The target is Rheacalcin-2-like, from Podarcis.

Target sequence: MSLISCFHCVLLGLLATDFFPRGTKAVECPTGWLLHGAYCYGVFSAKLSWKEADEDCMAYSKRGHLASILSSSQGAMISSHLQTLEDEEDFPTGIWIGLHDPNKKGYWKWADRSILNYSPWSKEEVLLEPGTPTKGGCVYLSARTDFAKFHIAPCSEKMRYMCKMMFG

Starting binder: MKKYGNLTAEEFYFRFAKSEIEAYLKDHKIELTEEQIAAYTYRFMKELAAVPDKAAVSDAKGLRKHMRKFNKKIKEEHQ

This is the structural model for those sequences.
């Protein structure tokens, strides 16, 4: 028997013992992920560039992307969730989310193509009028603003990231 | 079996757990073979299923606390 065959037998046993089917919530987010609306939000410890992180989110689900934040109430839930995950030791300074400026003209776009109608920029970020050339960049949430404000960094920077997925 | 996007639940949880373990190993400069990482990933899944108080690991905070304890044991085994 291959190692793969033994792996499937072990996981099937785990599912039968209560590990995965906890009974439960109306929507089936993975354990430890935040449920909001029809979506599940999960934080990953790997540190990747913005593009690599978005690609990893898509590897889990075809509709998976770096998370969009579309309202203040959603932002507050995500902020609270990330604060519960914060540890002093290994928690990075930032968590990638799906906002970026791919054309370097200040037309910020969500990776999941959601409409941009909520953008709580940190006071550290001085944004020019849309259409004005920029250096581009990608957006992260920072512990120093309680994961509640948008901060800009070069998209090549490696950070932990949050995926948004719809399951079911 | 229930699905999580493109993956079965089994595939999803294995991939996620492996990714978290690999990130810890990289941060702590611990080099293991792919077989060793897979073995630790299976051990983690088994330990999580065996937790008597499921509520203690049913939210993000509890699950991550359990993961941190697990990863510290890997570090101790490979100093």
């Amino acid at each position: 028997m291959s190692l793969i065959s033994c792996f499937h037998c072990v996981l099937l046993g785990l599912l039968a013992t209560d590990f995965f089917p906890r009974g439960t919530k109306a929507v089936e987010c993975p354990t430890g992920w935040l449920l909001h609306g029809a979506y599940c939000y999960g934080v990953f410890s790997a540190k990747l560039s913005w593009k690599e992180a978005d690609e990893d989110c898509m590897a889990y689900s075809k509709r998976g992307h770096l998370a969009s934040i579309l309202s203040s109430s959603q932002g507050a839930m995500i902020s609270s969730h990330l604060q519960t995950l914060e540890d002093e030791e290994d928690f990075p300074t930032g968590i990638w989310i799906g906002l970026h400026d791919p054309n370097k003209k200040g037309y910020w776009k969500w990776a999941d193509r959601s409409i941009l109608n909520y953008s709580p920029w940190s006071k550290e970020e001085v944004l020019l009028e849309p259409g004005t050339p920029t250096k581009g960049g990608c957006v992260y949430l920072s512990a120093r603003t309680d994961f509640a404000k948008f901060h800009i960094a070069p998209c090549s920077e490696k950070m932990r990231y949050m995926c948004k997925m719809m399951f079911g | 079996m229930k699905k999580y996007g493109n993956l079965t639940a089994e595939e999803f949880y294995f991939r996620f757990a492996k990714s978290e373990i690999e990130a810890y190993l990289k941060d702590h400069k611990i080099e293991l073979t792919e077989e060793q990482i897979a073995a630790y990933t299976y051990r983690f899944m088994k330990e999580l299923a065996a937790v008597p108080d499921k509520a203690a690991v049913s939210d993000a905070k509890g699950l991550r606390k359990h993961m941190r304890k697990f990863n510290k044991k890997i570090k101790e085994e490979h100093q």

All structures and binding outcomes here are computed predictions, not measurements.

The first candidate makes the loop substitution Tyr4→Phe in the starting binder, which has no reliable pose from which to read contacts. This renders the binder no more or less sticky in the model, and it is set aside. Phe4 lies against the target's Pro30 and Phe167, but that nonpolar contact alone seems insufficient.

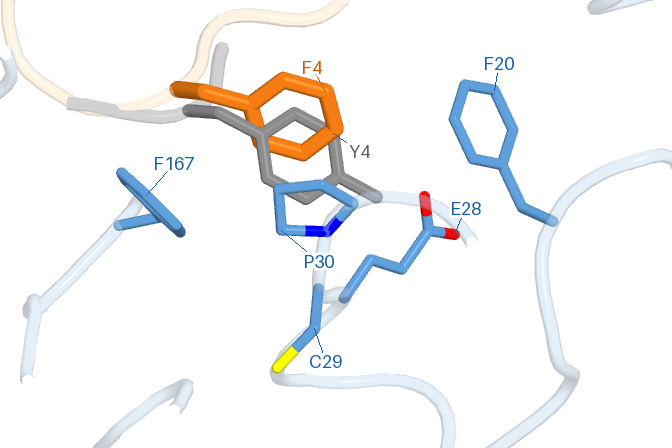
Tyr4→Phe near target Pro30 and Phe167, with the old side chain gray, the new one orange and target residues blue. The close-ups each come from a single predicted structure, whose polar contacts are dashed; the discussion ignores those that don't recur across predictions.

Asp27→Gln in helix 1 comes paired with Ser58→Gln in helix 3, again with no established contacts. Predicted binding moves neither up nor down, and the start remains the working design. The pose is still uncertain, so neither glutamine can be assigned a role.

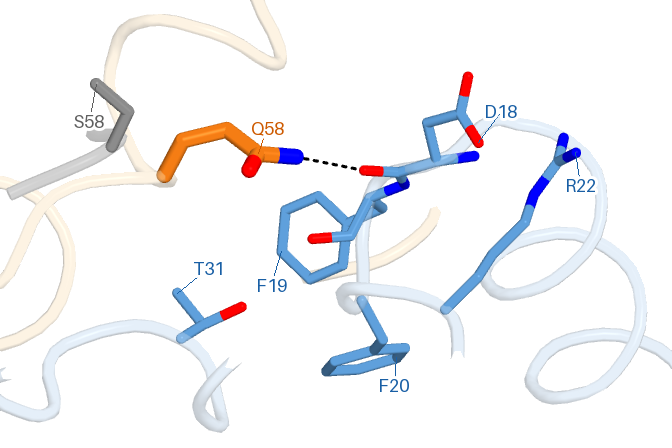
Ser58→Gln with target Asp18, Phe19, Phe20, Arg22 and Thr31.

Tyr4→Phe returns, joined by Phe16→Tyr in helix 1 of the unposed start. The pair yields a tighter predicted binder, which becomes the working design. Phe4 meets target Phe167, while Tyr16 rests on target Trp33 and Phe44 and hydrogen-bonds to the backbone of Val43. Since Phe4 alone made little difference, the added hydroxyl probably matters, by itself or together with Phe4.

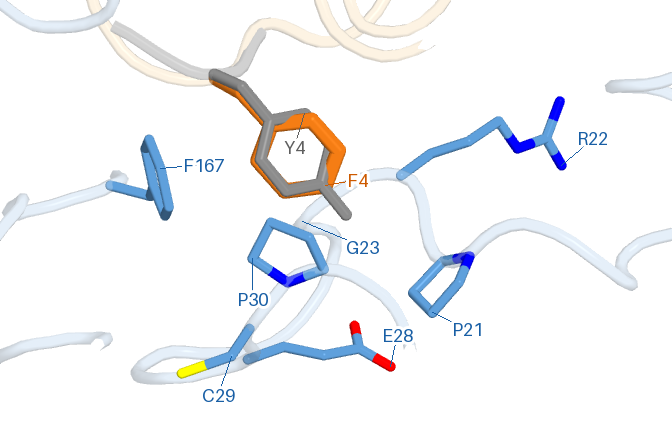
Tyr4→Phe with target Glu28, Cys29, Pro30 and Phe167.

Arg15→His replaces a helix 1 residue that forms a salt bridge with target Asp56 and leans on Tyr60. The variant is predicted to be much the weaker binder and is dropped. It has no dependable pose, probably because histidine, short and mostly uncharged, cannot maintain the bridge.

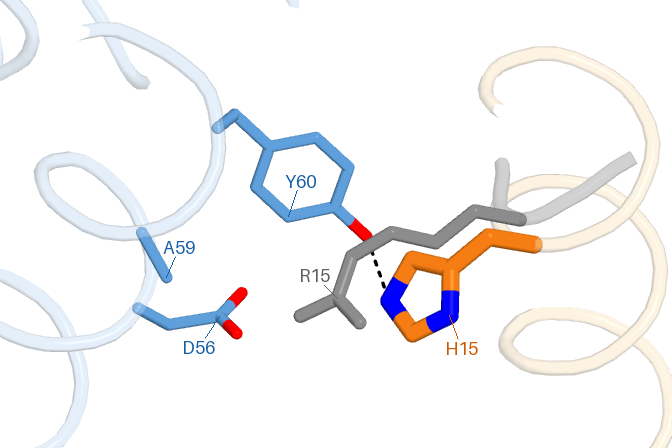
Arg15→His with target Asp56, Ala59 and Tyr60.

Leu7→Asn alters a loop residue touching target Tyr60, and the accompanying Arg68→Asp alters a helix 4 residue paired with target Asp87. Together they leave the binder far less sticky in the model, and neither is kept. The pose becomes uncertain. Losing a nonpolar contact could be responsible, as could placing an acid beside the target's acidic Asp87–Asp90 stretch; this candidate cannot separate them.

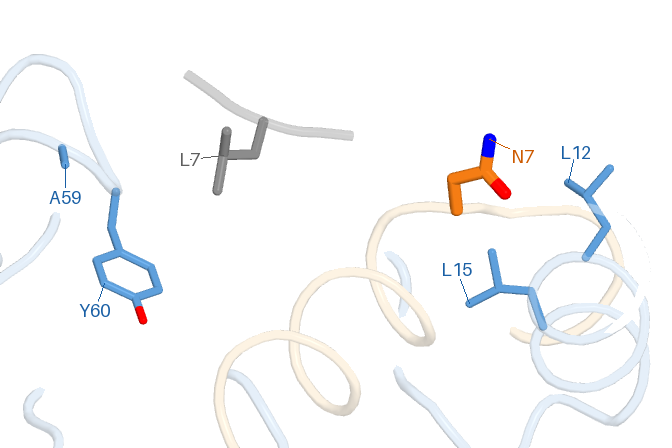
Leu7→Asn, laid onto the earlier pose, with target Leu12, Leu15, Ala59 and Tyr60.

Arg68→Met changes the same partner of target Asp87, this time alone. Predicted binding goes up, and the substitution joins the working design. Met68 lies along target Glu89, while binder Lys2 loses contact with target Arg22. The salt bridge appears dispensable, perhaps because such pairs gain little when exposed to water, though the contacts do not fully explain the improvement.

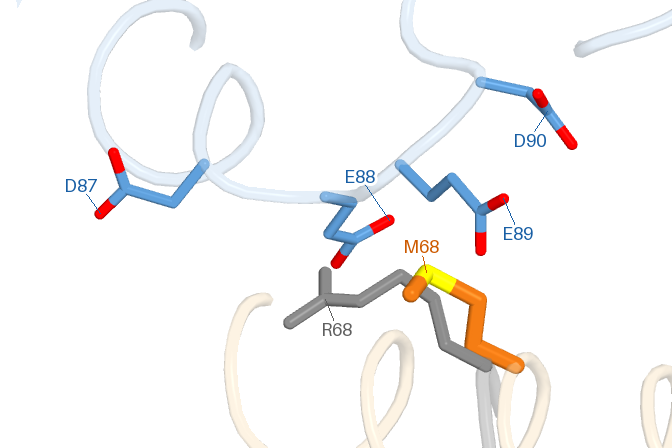
Arg68→Met with target Asp87, Glu88, Glu89 and Asp90.

Gly5→Met adds a side chain where the binder's loop only grazes target Tyr60, Ser61 and Phe167. It yields a looser predicted binder and is not adopted. Met5 makes a backbone-to-backbone hydrogen bond with target Lys62, and binder Leu7 gains contact with Tyr60, but Phe4 leaves target Cys29, Pro30 and Phe167. Glycine's small size or flexibility may be what lets Phe4 seat.

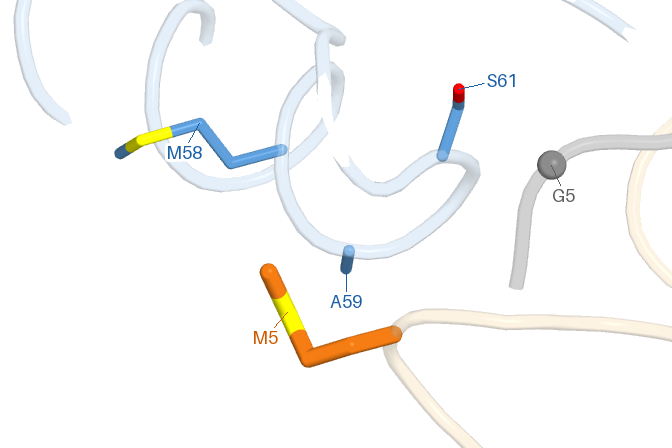
Gly5→Met, with the old binder laid onto the new pose, near target Met58, Ala59 and Ser61.

Tyr16→Phe removes the hydroxyl from the ring that contacts target Trp33, Phe44 and the Val43 backbone. This variant is computed to be the weaker binder, so Tyr16 stays. Phe16 retains only the Phe44 contact, suggesting that the hydrogen bond both contributes directly and holds the ring against Trp33.

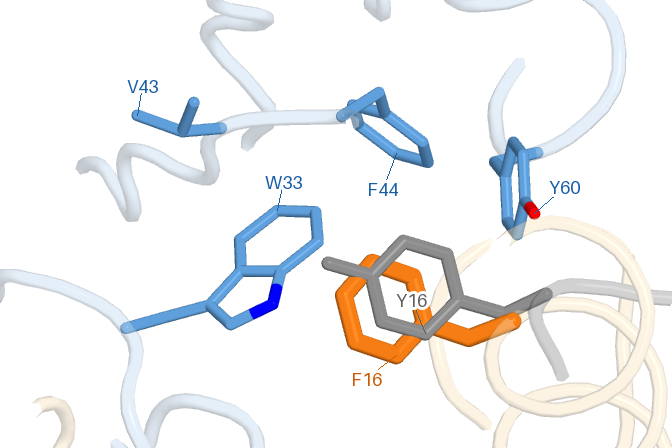
Tyr16→Phe with target Trp33, Val43, Phe44 and Tyr60.

Lys65→Met changes a helix 4 residue that just brushes target Glu88. The modelled binder is about as sticky as before, and the working design stands. Met65 has no lasting target contact, although binder Leu7 picks up target Tyr60. Position 65 seems peripheral.

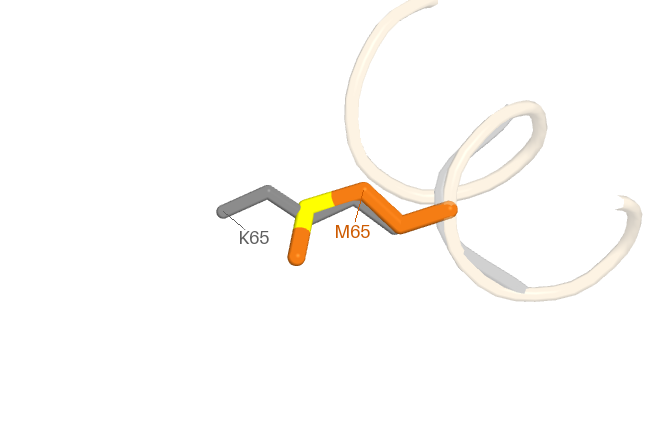
Lys65→Met, with no target residue close enough to draw.

Gly5→Tyr puts a ring at the loop position that skims target Tyr60, Ser61 and Phe167. Predicted binding goes down, and glycine is retained. Tyr5 reaches target Ser61 and Lys62, but binder Phe4 loses target Cys29, and binder Asn6 loses its Ser61 contact and its backbone hydrogen bond with Tyr60. As with methionine, the new contacts apparently cost the neighbors more than they return.

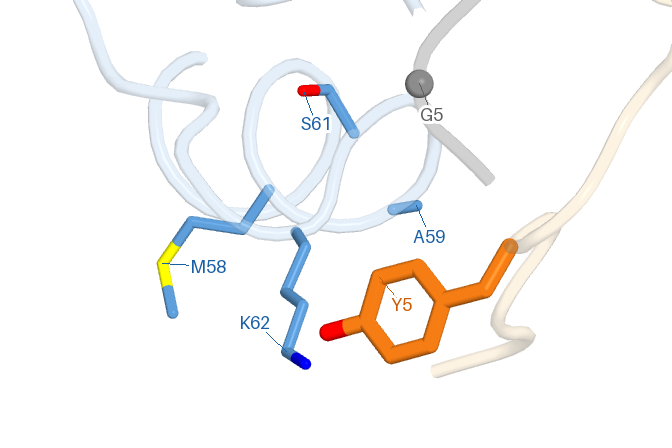
Gly5→Tyr, with the old binder laid onto the new pose, near target Met58, Ala59, Ser61 and Lys62.

Ala17→Tyr enlarges a helix 1 residue with no steady contact to the target. It yields a far tighter predicted binder and enters the working design. Tyr17 makes no steady target contact either, so the interface does not explain the gain. The ring might help stabilize the binder's own fold, but that is conjecture.

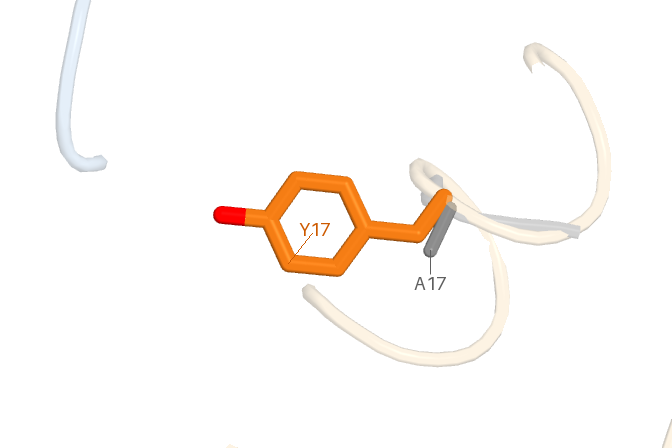
Ala17→Tyr, with no target residue close enough to draw.

Glu20→Lys and Lys61→Met are made together. In helix 1, Glu20 sits against target Ser45 and hydrogen-bonds to its side chain and backbone; in helix 4, Lys61 scarcely reaches target Thr84. The variant is predicted to be much the weaker binder and is discarded. No reliable pose remains. Lysine cannot accept hydrogen bonds as glutamate does, making position 20 the likelier cause, though neither substitution is isolated.

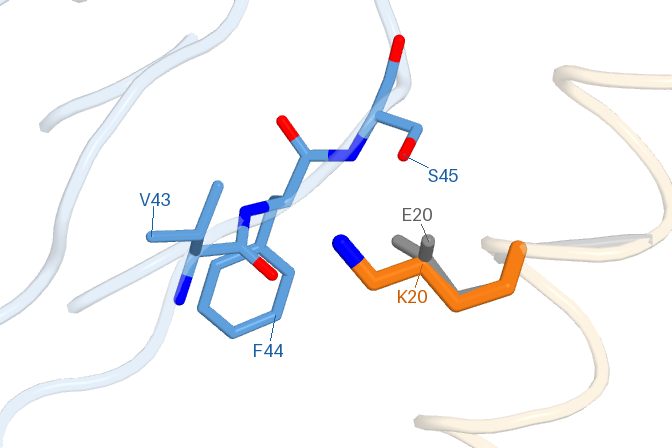
Glu20→Lys, laid onto the earlier pose, with target Val43, Phe44 and Ser45.

Arg64→His replaces a helix 4 residue that rests on target Leu85, close to the like charge of target Arg160. Modelled stickiness is essentially unchanged, so Arg64 stays. His64 keeps the Leu85 contact and hydrogen-bonds to its backbone. Neither that bond nor easing the apparent repulsion seems to bring a net benefit.

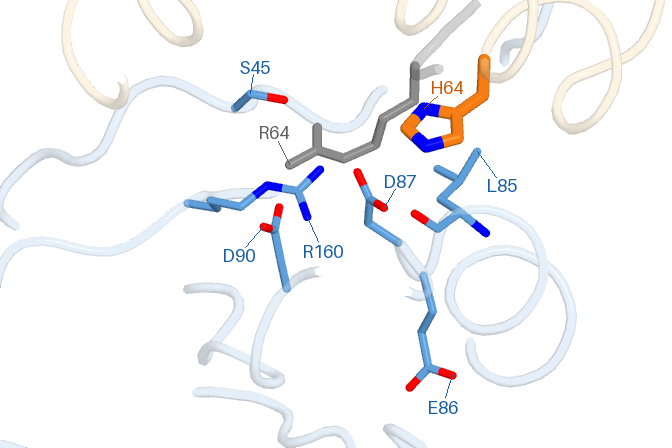
Arg64→His with target Leu85, Asp90 and Arg160.

Leu63→Met changes a helix 4 residue lying against target Thr31. Predicted binding moves downward, and leucine is kept. Met63 still touches Thr31, but the pose shifts. Binder Asn6, Leu7 and Phe12 gain contacts with target Lys62, Tyr60 and Met165, respectively, while binder Phe4 loses Cys29 and Pro30, and binder Tyr13 loses its hydrogen bond to the Thr31 backbone. Leucine's branched shape may hold the binder in better register with this target loop.

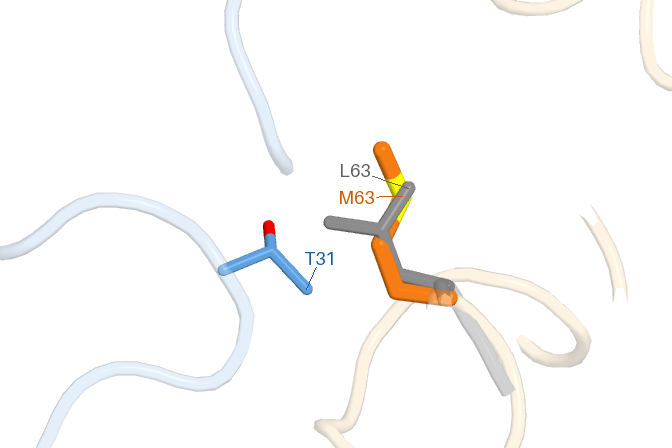
Leu63→Met, with the old binder laid onto the new pose, beside target Thr31.

Arg15→Trp revisits the binder's link to target Asp56 and Tyr60. It yields a far looser predicted binder and is rejected. Trp15 contacts target Phe44 and Tyr60 and hydrogen-bonds to the latter, but the salt bridge is gone and binder Phe12 loses Tyr60. With the histidine result, this suggests a need for a long, positive side chain that rings do not satisfy.

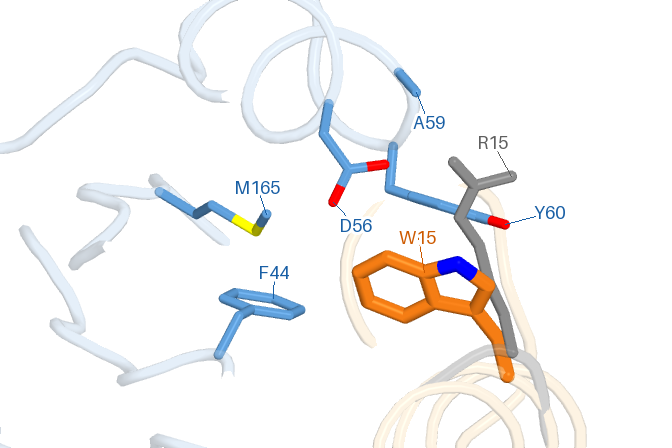
Arg15→Trp with target Phe44, Asp56, Ala59, Tyr60 and Met165.

Phe12→Asp replaces a helix 1 ring nestled among target Pro30, Trp33, Tyr60 and Phe167. The variant is computed to be by far the weaker binder, and Phe12 stays. The model can no longer place it with confidence. A short, charged side chain would leave this hydrophobic patch unfilled and be costly to bury.

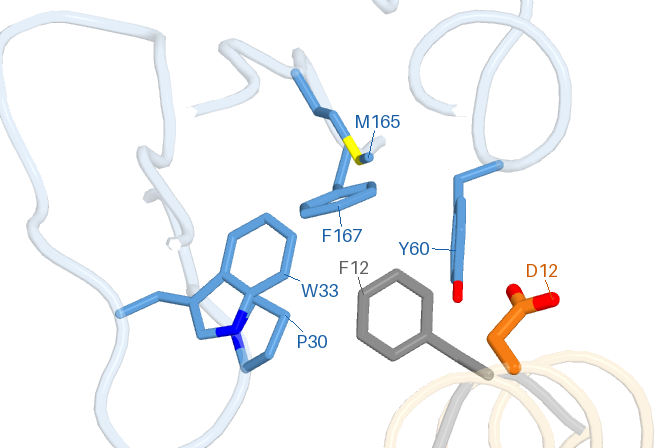
Phe12→Asp, laid onto the earlier pose, with target Pro30, Trp33, Tyr60, Met165 and Phe167.

Glu20→Ile changes the hydrogen-bonding partner of target Ser45, now on its own. This renders the binder less sticky in the prediction, and it is not carried forward. Ile20 only grazes Ser45. Binder Arg15 gains contact and a backbone hydrogen bond with target Ala59, and binder Arg64 pairs with target Asp90, but these apparently do not make up for the lost bonds to Ser45.

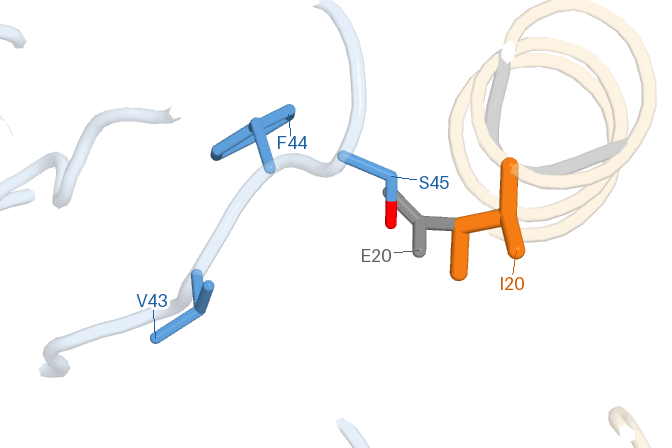
Glu20→Ile with target Val43, Phe44 and Ser45.

Asn6→Asp adds a charge to a loop residue in light contact with target Tyr60 and Lys62. Predicted binding shows no clear movement, and the working design is unchanged. Asp6 forms a salt bridge with Lys62, and binder Arg15 gains contact with target Ala59. The bridge may be too exposed to add much.

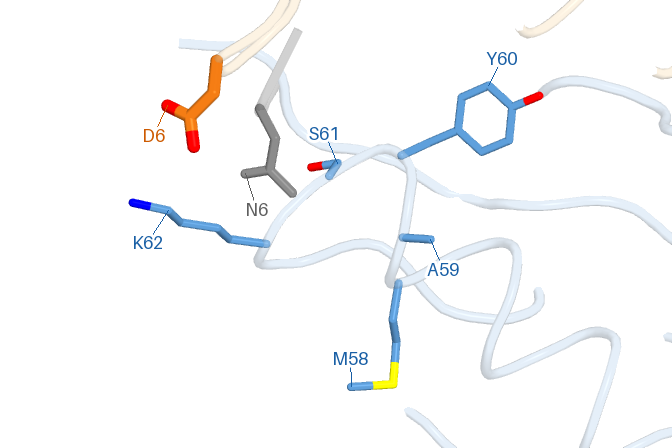
Asn6→Asp with target Ala59, Tyr60, Ser61 and Lys62.

The best design overall carries Tyr4→Phe, Phe16→Tyr, Ala17→Tyr and Arg68→Met. It is predicted to bind far better than the start, with a confidently modelled interface.

Final binder: MKKFGNLTAEEFYFRYYKSEIEAYLKDHKIELTEEQIAAYTYRFMKELAAVPDKAAVSDAKGLRKHMMKFNKKIKEEHQ

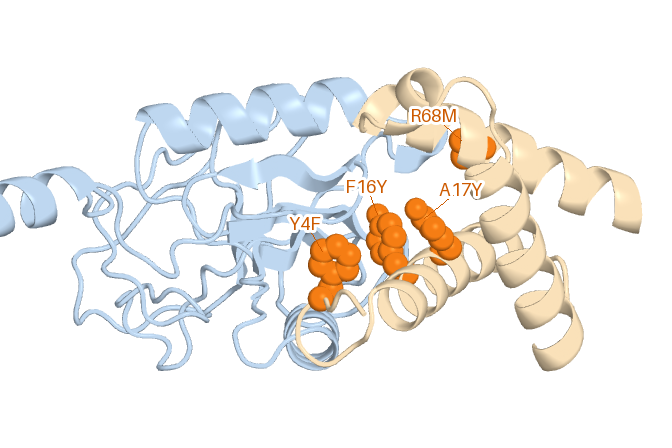
The final complex, with the target pale blue, the binder pale orange and side chains that differ from the start as orange spheres.

The predictions favor an interface carried by the binder's helix 1. It needs a large nonpolar side chain such as Phe12 against target Pro30, Trp33, Tyr60 and Phe167, and Arg15 to reach target Asp56. Tyr16 supplies a ring for target Trp33 and Phe44 and a hydroxyl for the Val43 backbone, while Glu20 hydrogen-bonds to target Ser45.

Around this core, the models favor binder Phe4 on target Cys29, Pro30 and Phe167, glycine beside it at position 5, and Leu63 on target Thr31. They also prefer Tyr17 and Met68, though neither is a firm contact in the final complex. Binder Tyr13 bonds to target Thr31, and binder Lys2 and Asp27 form salt bridges with target Glu28 and with Lys47 and Arg160, respectively, but none of these was tested alone.

The predictions argue against bulk at binder position 5, charge at 12, histidine or tryptophan at 15, losing the hydrogen bonds at 16 or 20, and methionine at 63. The substitutions tried at 6, 64 and 65 made little difference. On this target, a new contact is a poor reason to expect tighter binding, especially when it displaces an established one.